Target, an XRE-family helix-turn-helix domain of a DNA-binding transcriptional regulator from Caminicella sporogenes: MNINLKTLRLAGKISIKDMAKLLNISPITYSRKENGKYPFTQYEINKIIDFFEKPYEKIFNTQRHETKQEDINKLA

Starting binder, a nanobody (VHH): QVQLVESGGGLVQAGGSLRLSCAASGRLGSNLVIGWFRQAPGKEREIVGAISWAIGITYYADSVRGRVTISRDYAQNTVYLQMNSLKPEDTAVYYCAAVSKFSLRAMQELSEYDYWGQGTQVTVSS

This is the structural model for those sequences.
């Protein structure tokens, strides 16, 4: 699940159909990619970054949060 | 440069419908966004909605949600604002505006728009 992307889209009141138009893919394909079922291509990532005017990490980077200090403390 | 001319304003009864037109000319590039704005007497100018010229992505403000549709006629270089279920509080001067920058912020923020039409008056009577 690309939760930051979904949050940005919903806050901006942009439909799945319109995001699909942005990327020139089907609405079903967009929905599956937003939900993490399939990866975005680099072209699609760049279009999303330009549209929201946010760096990659603010839109797609949920992996950093999973290796934060509390996860390290659990291993100790 | 982009030039914009609004038309289609007038007097309409509450509950009625009206379609405004924005005829665009000049440099209509792939990054063009055209927005509709309105200003009621004594109020600040506010966004109604916007459309990306090349792709057709639309944005609508909450105040008009479900009652307006923005569309484009690429062949006639015209953007339309279809307004339904009109209320007296929709009375305002309606403006079309444009910016050659396609992003979510450009579709939502009045301060982003560089080119403005002269406006067309819409009056909704009860």
């Amino acid at each position: 699940m690309n939760i930051n992307l979904k949050t940005l889209r919903l806050a901006g009141k942009i439909s799945i159909k319109d995001m699909a138009k942005l990327l020139n893919i089907s609405p079903i394909t967009y929905s599956r990619k937003e939900n993490g079922k399939y990866p975005f291509t680099q072209y699609e990532i760049n279009k999303i970054i330009d549209f929201f005017e946010k760096p990659y990490e603010k839109i797609f980077n949920t992996q950093r949060h999973e290796t934060k200090q509390e996860d390290i403390n659990k291993l100790a | 440069q982009v030039q914009l001319v609004e038309s289609g304003g007038g007097l309409v009864q509450a509950g009625g419908s009206l379609r405004l037109s924005c005829a665009a000319s000049g440099r209509l590039g792939s990054n063009l966004v055209i927005g509709w704005f309105r200003q009621a007497p004594g109020k600040e100018r506010e966004i109604v909605g916007a459309i990306s010229w090349a792709i057709g992505i639309t944005y609508y403000a909450d105040s008009v949600r479900g009652r307006v549709t923005i569309s484009r006629d690429y062949a006639q270089n015209t953007v339309y604002l279809q307004m339904n279920s009109l209320k007296p509080e929709d009375t305002a001067v309606y403006y079309c505006a444009a910016v050659s920058k396609f992003s979510l912020r450009a579709m939502q923020e009045l301060s982003e728009y560089d080119y403005w039409g002269q406006g067309t008056q819409v009056t909704v009577s009860s």

The site comprises the target's helical residues Gly12, Asp18, Lys21, Leu22, Asp50, Phe51 and Phe52, plus loop residues Lys13, Ile14 and Glu53. The binder meets it mainly through CDR2 (Ile55, Ile57, Thr58) and CDR3 (Lys101 to Arg105, Gln108), while framework Asp62 pairs with target Lys13. Numbering is sequential along each chain, with no antibody scheme; residues named from 55 upward are all the binder's, and lower ones the target's. Every structure and change in binding here is computed, not measured. The starting binder serves as the current lead.

Upon p.Leu104Val/p.Arg105Met/p.Gln108Arg, the complex is predicted to form far less readily. In CDR3, Leu104 lies against target Gly12, Ile14, Phe51 and Phe52; the shorter valine keeps the phenylalanines and the backbone hydrogen bond to Phe51 but misses the other two. Met105 touches Glu53 without arginine's salt bridge, while Arg108 preserves the bond to the Gly12 backbone. Lost packing and lost charge pairing may both contribute.

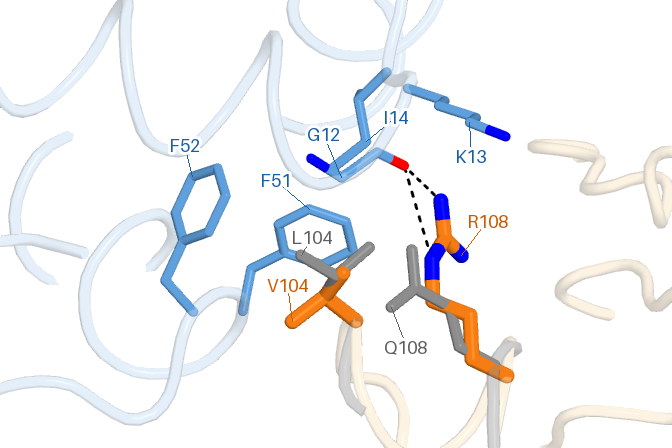
p.Leu104Val and p.Gln108Arg near target Gly12, Ile14, Phe51 and Phe52, with old side chains gray, new ones orange and target residues blue. Dashes in these pictures mark polar contacts in a single prediction; only those that persist from model to model count as bonds in the text.

Computed for p.Ile57Lys/p.Tyr59Ser/p.Leu104Met: much weaker binding. The candidate has no reliable placement on the target, so its contacts cannot be read. In the current lead, CDR2 Ile57 rests on target Asp18 and Leu22, while Tyr59 only grazes Gly12 and Lys13. A charged lysine may suit Leu22 poorly, but the edits cannot be separated.

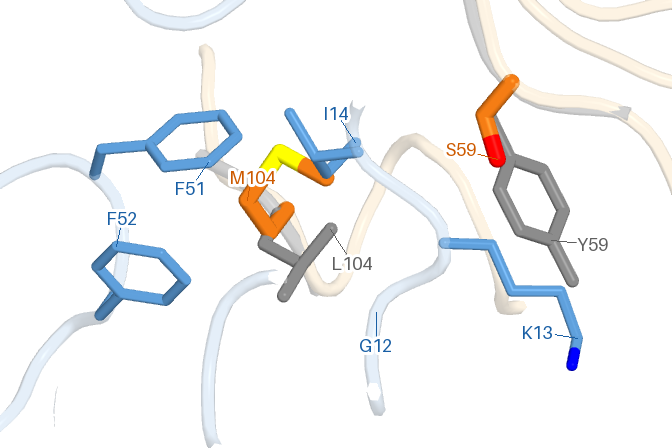
p.Leu104Met and p.Tyr59Ser overlaid on the earlier pose, near target Gly12, Lys13, Ile14, Phe51 and Phe52.

With p.Ile57Asn/p.Lys101Ser/p.Gln108Thr in place, predicted binding falls sharply. The complex takes no dependable arrangement. Asparagine makes position 57 polar, serine removes the charge that pairs CDR3 Lys101 with target Glu53, and threonine may be too short to reach Gly12 as Gln108 does.

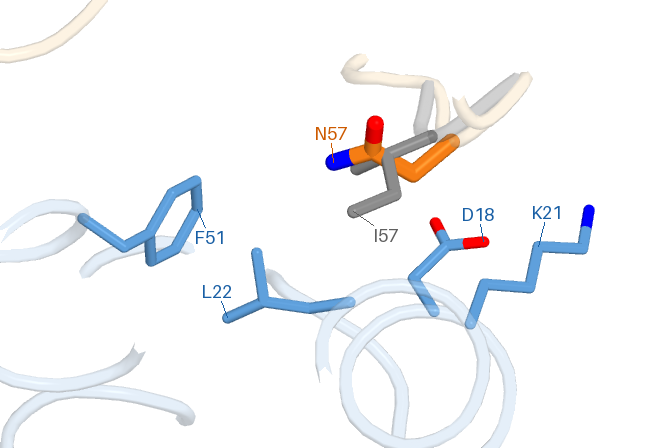
p.Ile57Asn overlaid on the earlier pose, beside target Asp18, Lys21, Leu22 and Phe51.

The set p.Ile55Tyr/p.Gly56Arg/p.Phe102Tyr, compared with the current lead, is predicted to reduce affinity greatly. How this candidate would sit is uncertain. In the lead, Ile55 leans on target Lys21, Gly56 skims Asp18 and Lys21, and Phe102 covers Leu22 and Phi51's ring. Extra bulk in CDR2, or a hydroxyl against that nonpolar pair, could be responsible.

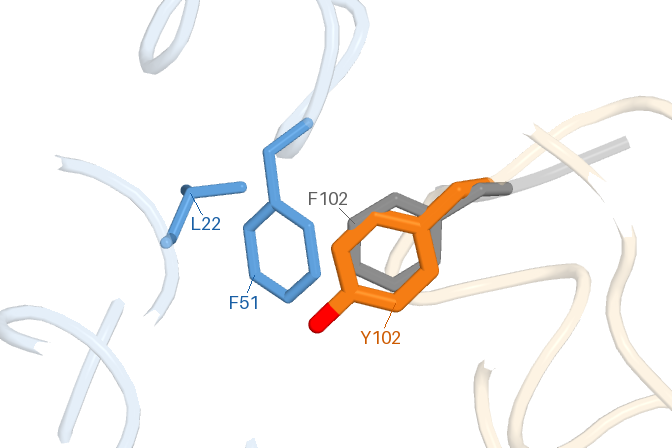
p.Phe102Tyr beside target Leu22 and Phe51.

Provided p.Leu104Met/p.Arg105Leu is present, the binder's hold is expected to loosen. Met104 reproduces leucine's contacts, including the backbone bond to target Phe51. Leu105, however, scarcely reaches Glu53 and cannot pair with its charge. The missing salt bridge is the visible difference, though a cost from the more flexible methionine remains possible.

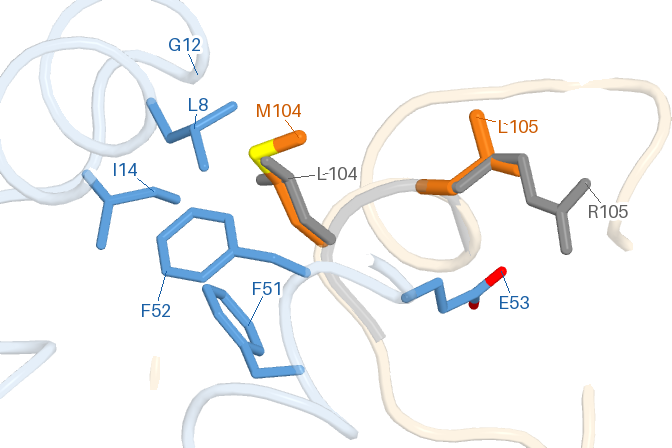
p.Leu104Met and p.Arg105Leu near target Gly12, Ile14, Phe51, Phe52 and Glu53.

Upon p.Thr58Ile/p.Lys101Asp/p.Phe102Trp, the modelled complex forms far less readily. No trustworthy binding geometry emerges. Asp101 puts a negative charge where lysine pairs with target Glu53, and tryptophan may crowd Leu22 and Phe51. Thr58 bonds to Asp18 through backbone, so the effect of changing its side chain is harder to judge.

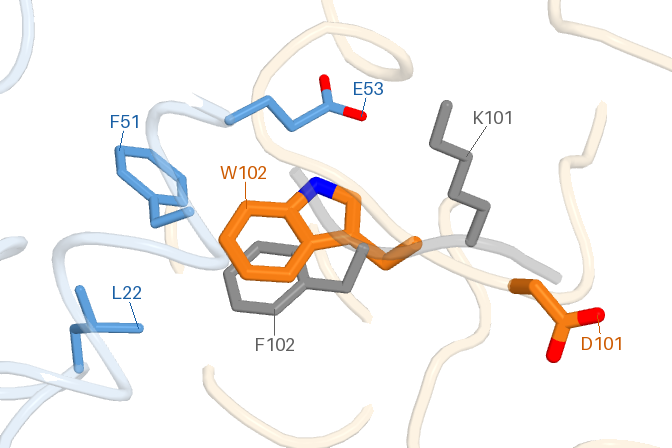
p.Phe102Trp and p.Lys101Asp overlaid on the earlier pose, near target Leu22, Phe51 and Glu53.

Computed for p.Asp114Lys: tighter binding. Neither residue at this CDR3 position makes steady contact with the target. Elsewhere, Ile55 gains packing on target Leu22 and Ser103 on Phe51, while framework Arg65 nears the like-charged Lys13, and both Leu104 and Gln108 lose touch with Gly12. An indirect effect on loop shape or overall charge is plausible. This candidate becomes the current lead.

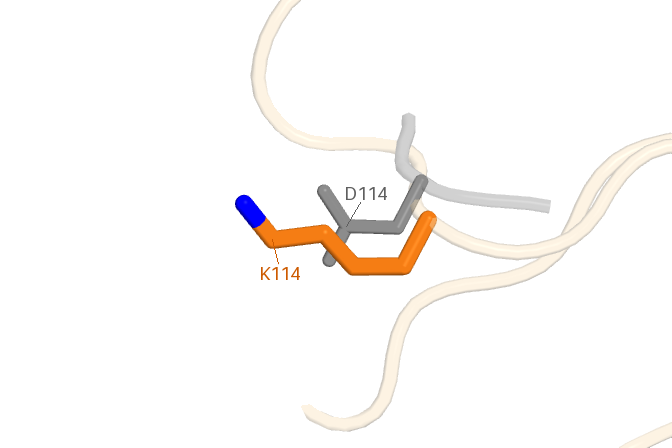
p.Asp114Lys, with no target residue close enough to draw.

With p.Ile57His/p.Arg105Tyr in place, modelled binding falls steeply. The candidate finds no convincing position. Histidine brings a polar ring to the spot where isoleucine meets target Asp18 and Leu22, and tyrosine cannot form a salt bridge with Glu53, so both loops may suffer.

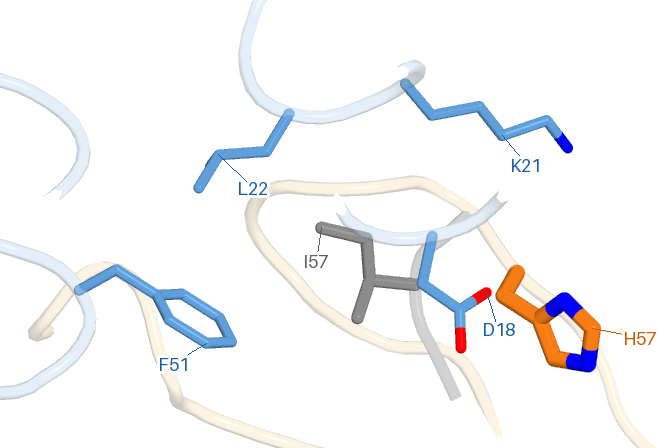
p.Ile57His beside target Asp18, Lys21, Leu22 and Phe51.

The pair p.Gly56Met/p.Phe102Leu, compared with the current lead, is predicted to roughly preserve affinity. Met56, like glycine, only brushes target Asp18 and Lys21. Leu102 keeps Phe51 but gives up Leu22; Leu104 regains Gly12, and Ile55 leaves Lys21. An aromatic ring at 102 seems dispensable in this combination. The lead is unchanged.

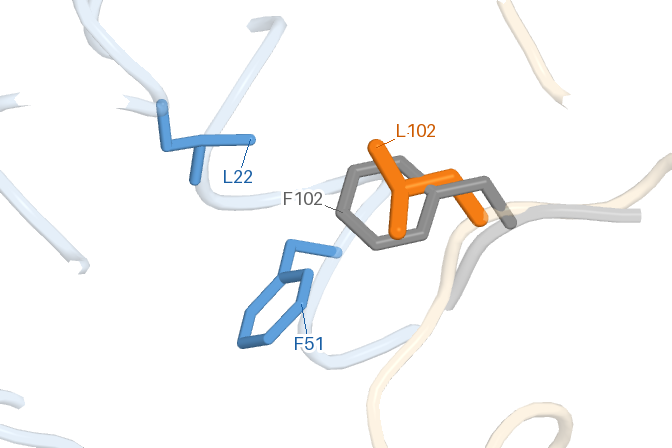
p.Phe102Leu beside target Leu22 and Phe51.

Provided p.Gly56Met/p.Phe102Leu/p.Ser103Thr is present, the binder's hold is expected to tighten. Only Thr103 distinguishes this candidate from the previous one, so it accounts for the gain in this background. It packs on target Glu53, without serine's hydrogen bond there or its contact with Phe51, and Gln108 recovers its bond to Gly12. The branched side chain may steady CDR3. All three edits pass into the current lead.

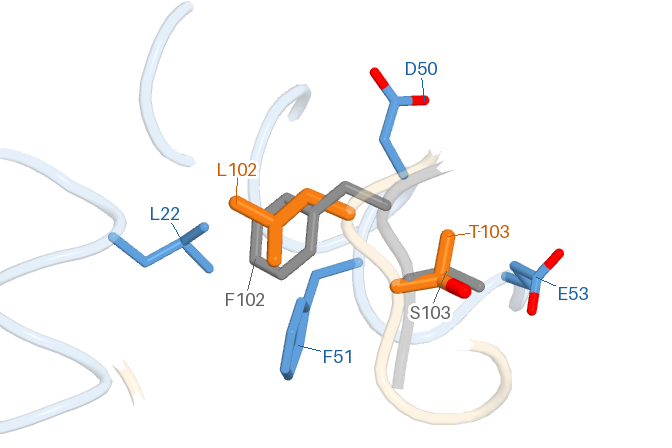
p.Ser103Thr and p.Phe102Leu near target Leu22, Asp50, Phe51 and Glu53.

Upon p.Ile57Thr/p.Lys101Ile, the complex is predicted to form much less readily. Thr57 stays on target Asp18 and bonds to its backbone but loses Leu22, and Ile101 abandons Glu53. New hydrogen bonds from Thr58 to Asp18 and Arg65 to Lys13, with Tyr59 packing on Ile14, apparently do not compensate.

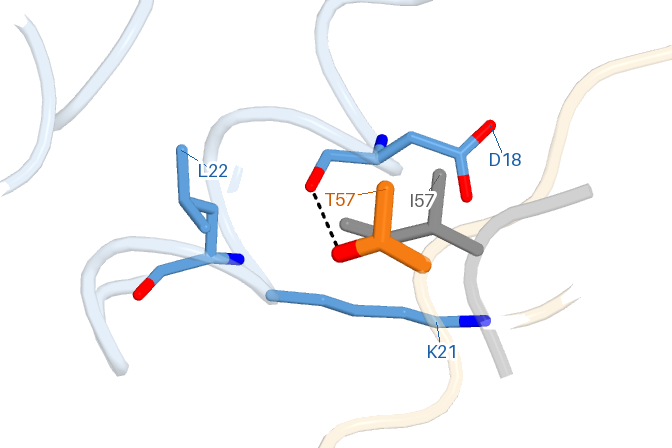
p.Ile57Thr beside target Asp18, Lys21 and Leu22.

Computed for p.Ile57Asp: far weaker binding. This edit alone leaves the complex without a credible structure. A carboxylate next to target Asp18 would be repelled, and it offers Leu22 little nonpolar surface, a likely double penalty.

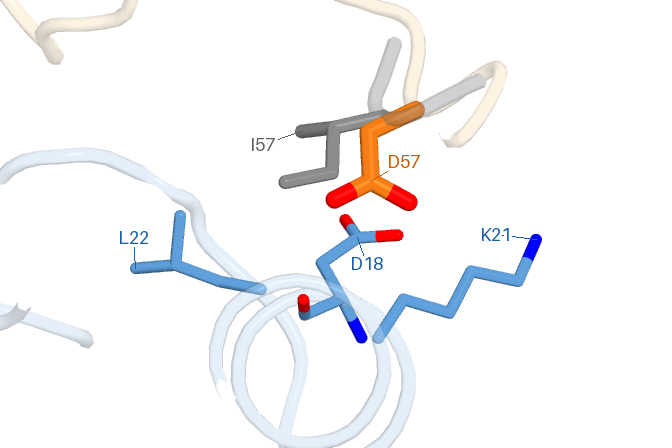
p.Ile57Asp beside target Asp18, Lys21 and Leu22.

With p.Arg105Tyr in place, predicted binding falls. Tyrosine hardly touches target Glu53, where arginine forms a salt bridge. Thr103 picks up a hydrogen bond to Glu53, but Gln108 loses its bond to Gly12. Together with the earlier methionine and leucine variants, this suggests that positive charge at 105 is useful.

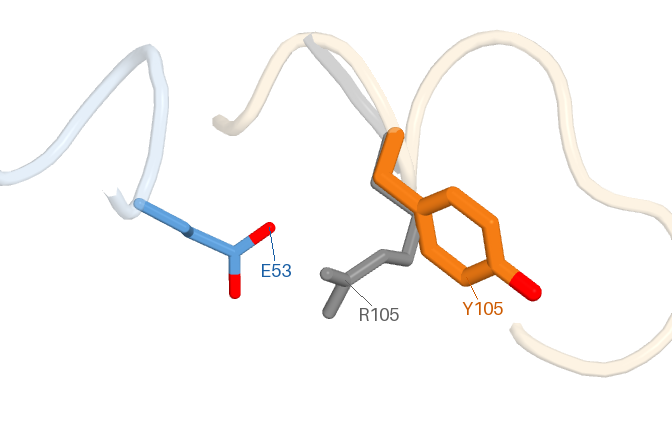
p.Arg105Tyr beside target Glu53.

The pair p.Tyr59Ser/p.Glu112Gln, compared with the current lead, is predicted to enhance affinity. Neither CDR2 position 59 nor CDR3 position 112 steadily touches the target before or after, and Lys101 even loses its salt bridge to target Glu53. The contacts do not explain the gain, and neither edit can be credited alone. Both join the current lead.

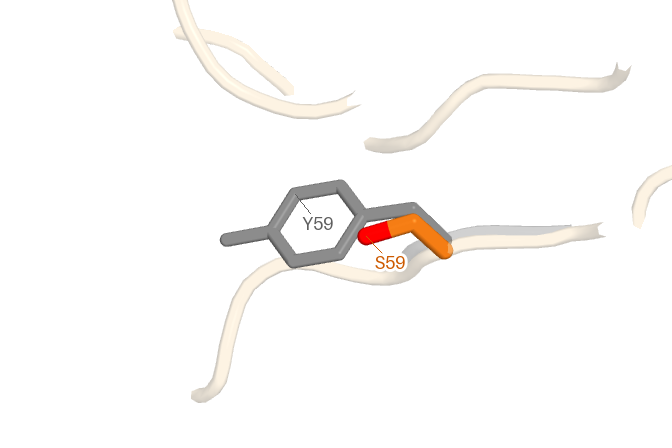
p.Tyr59Ser, with no target residue near enough to draw.

Provided p.Ile55Trp/p.Leu104Met is present, the binder's hold is expected to loosen greatly. Ile55 packs on target Leu22, whereas tryptophan merely grazes Lys21 and Lys47. Met104 retains Ile14, Phe51 and Phe52 but loses Gly12. Although Ile57 gains Lys21 and the Lys101 salt bridge returns, poorer nonpolar fit probably outweighs them.

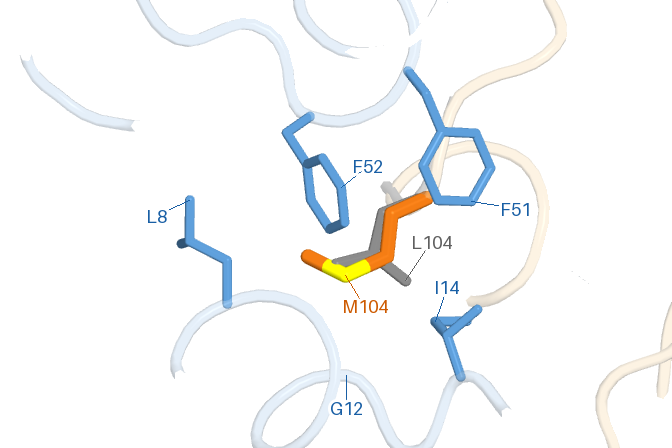
p.Leu104Met among target Leu8, Gly12, Ile14, Phe51 and Phe52.

Upon p.Ile57Pro, the modelled complex forms far less readily. Proline keeps target Asp18 but misses Leu22, and Leu102 comes away from Phe51. Being nonpolar thus seems insufficient at 57: proline lacks isoleucine's reach and may also distort the CDR2 backbone.

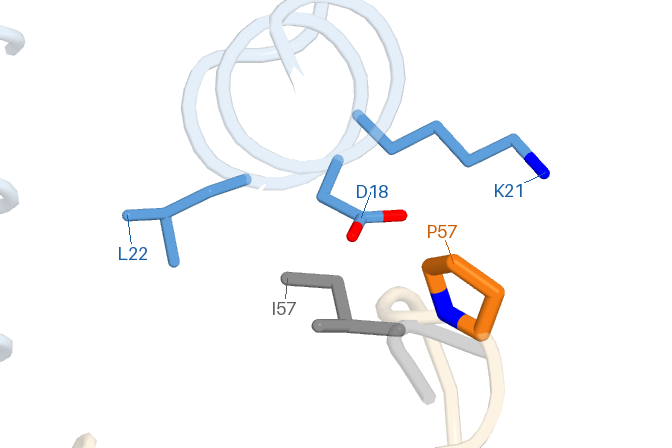
p.Ile57Pro beside target Asp18, Lys21 and Leu22.

Computed for p.Gln108Leu: much weaker binding. The candidate cannot be placed with confidence. Leucine has no amide to bond with the backbone of target Gly12, which suggests a need for a polar side chain here. That bond may not be the whole explanation, since the p.Asp114Lys candidate improves while losing it.

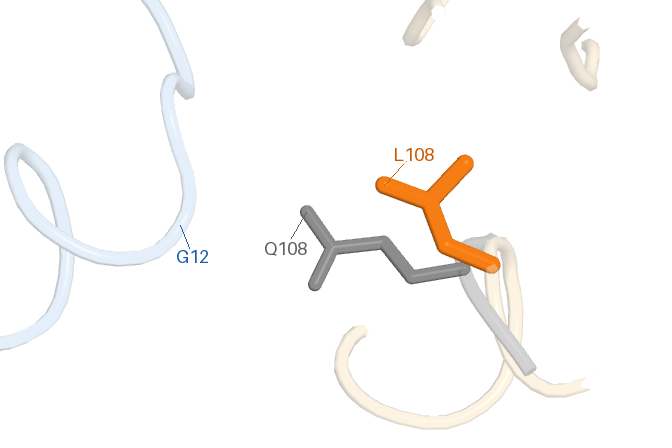
p.Gln108Leu overlaid on the earlier pose, beside target Gly12.

With p.Ile57Tyr/p.Leu104Trp in place, predicted binding falls markedly. Tyr57 keeps target Asp18 but trades Leu22 for Phe51. Trp104 retains Gly12, Ile14 and Phe51 and adds a hydrogen bond to the Gly12 backbone, yet loses Phe52, while Gln108 loses its own bond to Gly12. The large rings appear to redirect contacts away from the better-fitting arrangement.

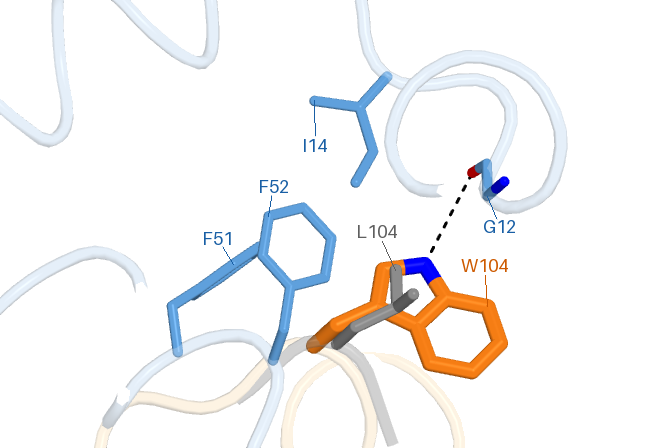
p.Leu104Trp among target Gly12, Ile14, Phe51 and Phe52.

The set p.Met56Gly/p.Ser59Tyr/p.Thr103Ser, compared with the current lead, is predicted to reduce affinity. These edits restore starting residues. Gly56 lacks the backbone hydrogen bond that Met56 makes to target Lys21 in the lead, and Tyr59 only skims Gly12 and Lys13. Ser103 regains Phe51 and its bond to Glu53, and Lys101 pairs with Glu53 again, to no net benefit. The result agrees with the earlier advantage of Thr103 without isolating it.

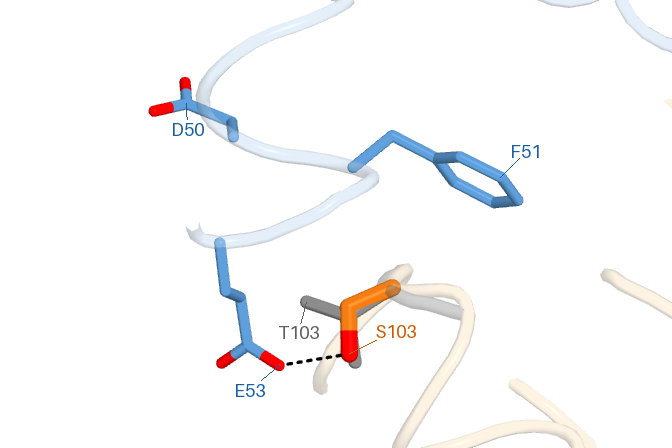
p.Thr103Ser near target Asp50, Phe51 and Glu53.

The best design overall is the current lead, carrying p.Gly56Met/p.Tyr59Ser/p.Phe102Leu/p.Ser103Thr/p.Glu112Gln/p.Asp114Lys. It has a confidently modelled interface and is predicted to bind far better than the starting binder.

Final binder: QVQLVESGGGLVQAGGSLRLSCAASGRLGSNLVIGWFRQAPGKEREIVGAISWAIMITSYADSVRGRVTISRDYAQNTVYLQMNSLKPEDTAVYYCAAVSKLTLRAMQELSQYKYWGQGTQVTVSS

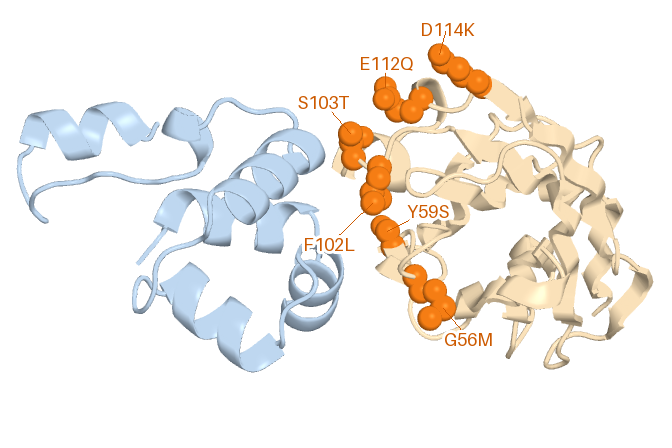
The whole final complex, with the target pale blue, the binder pale orange and side chains that differ from the start as orange spheres.

Against this target, the predictions favor medium-sized aliphatic side chains on the nonpolar patch. Binder Ile57 spans target Asp18 and Leu22, and every candidate replacing it fares far worse. Leu104 covers Gly12, Ile14, Phe51 and Phe52 and bonds backbone to backbone with Phe51; no replacement improves a design, though none is tested alone. Ile55 on Leu22 and Leu102 on Phe51 complete the packing.

Around that patch, the predictions favor Thr103 against target Glu53, polar Gln108 toward the Gly12 backbone, and positive Arg105, although its salt bridge is not among the final model's contacts. That model also bonds the Met56 backbone to Lys21 and pairs Asp62 with Lys13. Off the interface, Lys114 and the Ser59/Gln112 pair are favored for reasons the contacts leave open. The predictions argue against aspartate or proline at 57, leucine at 108 and tyrosine at 105, and, less directly, against large aromatic rings at 55, 57 and 104 or added hydrogen bonds that come at the cost of nonpolar fit.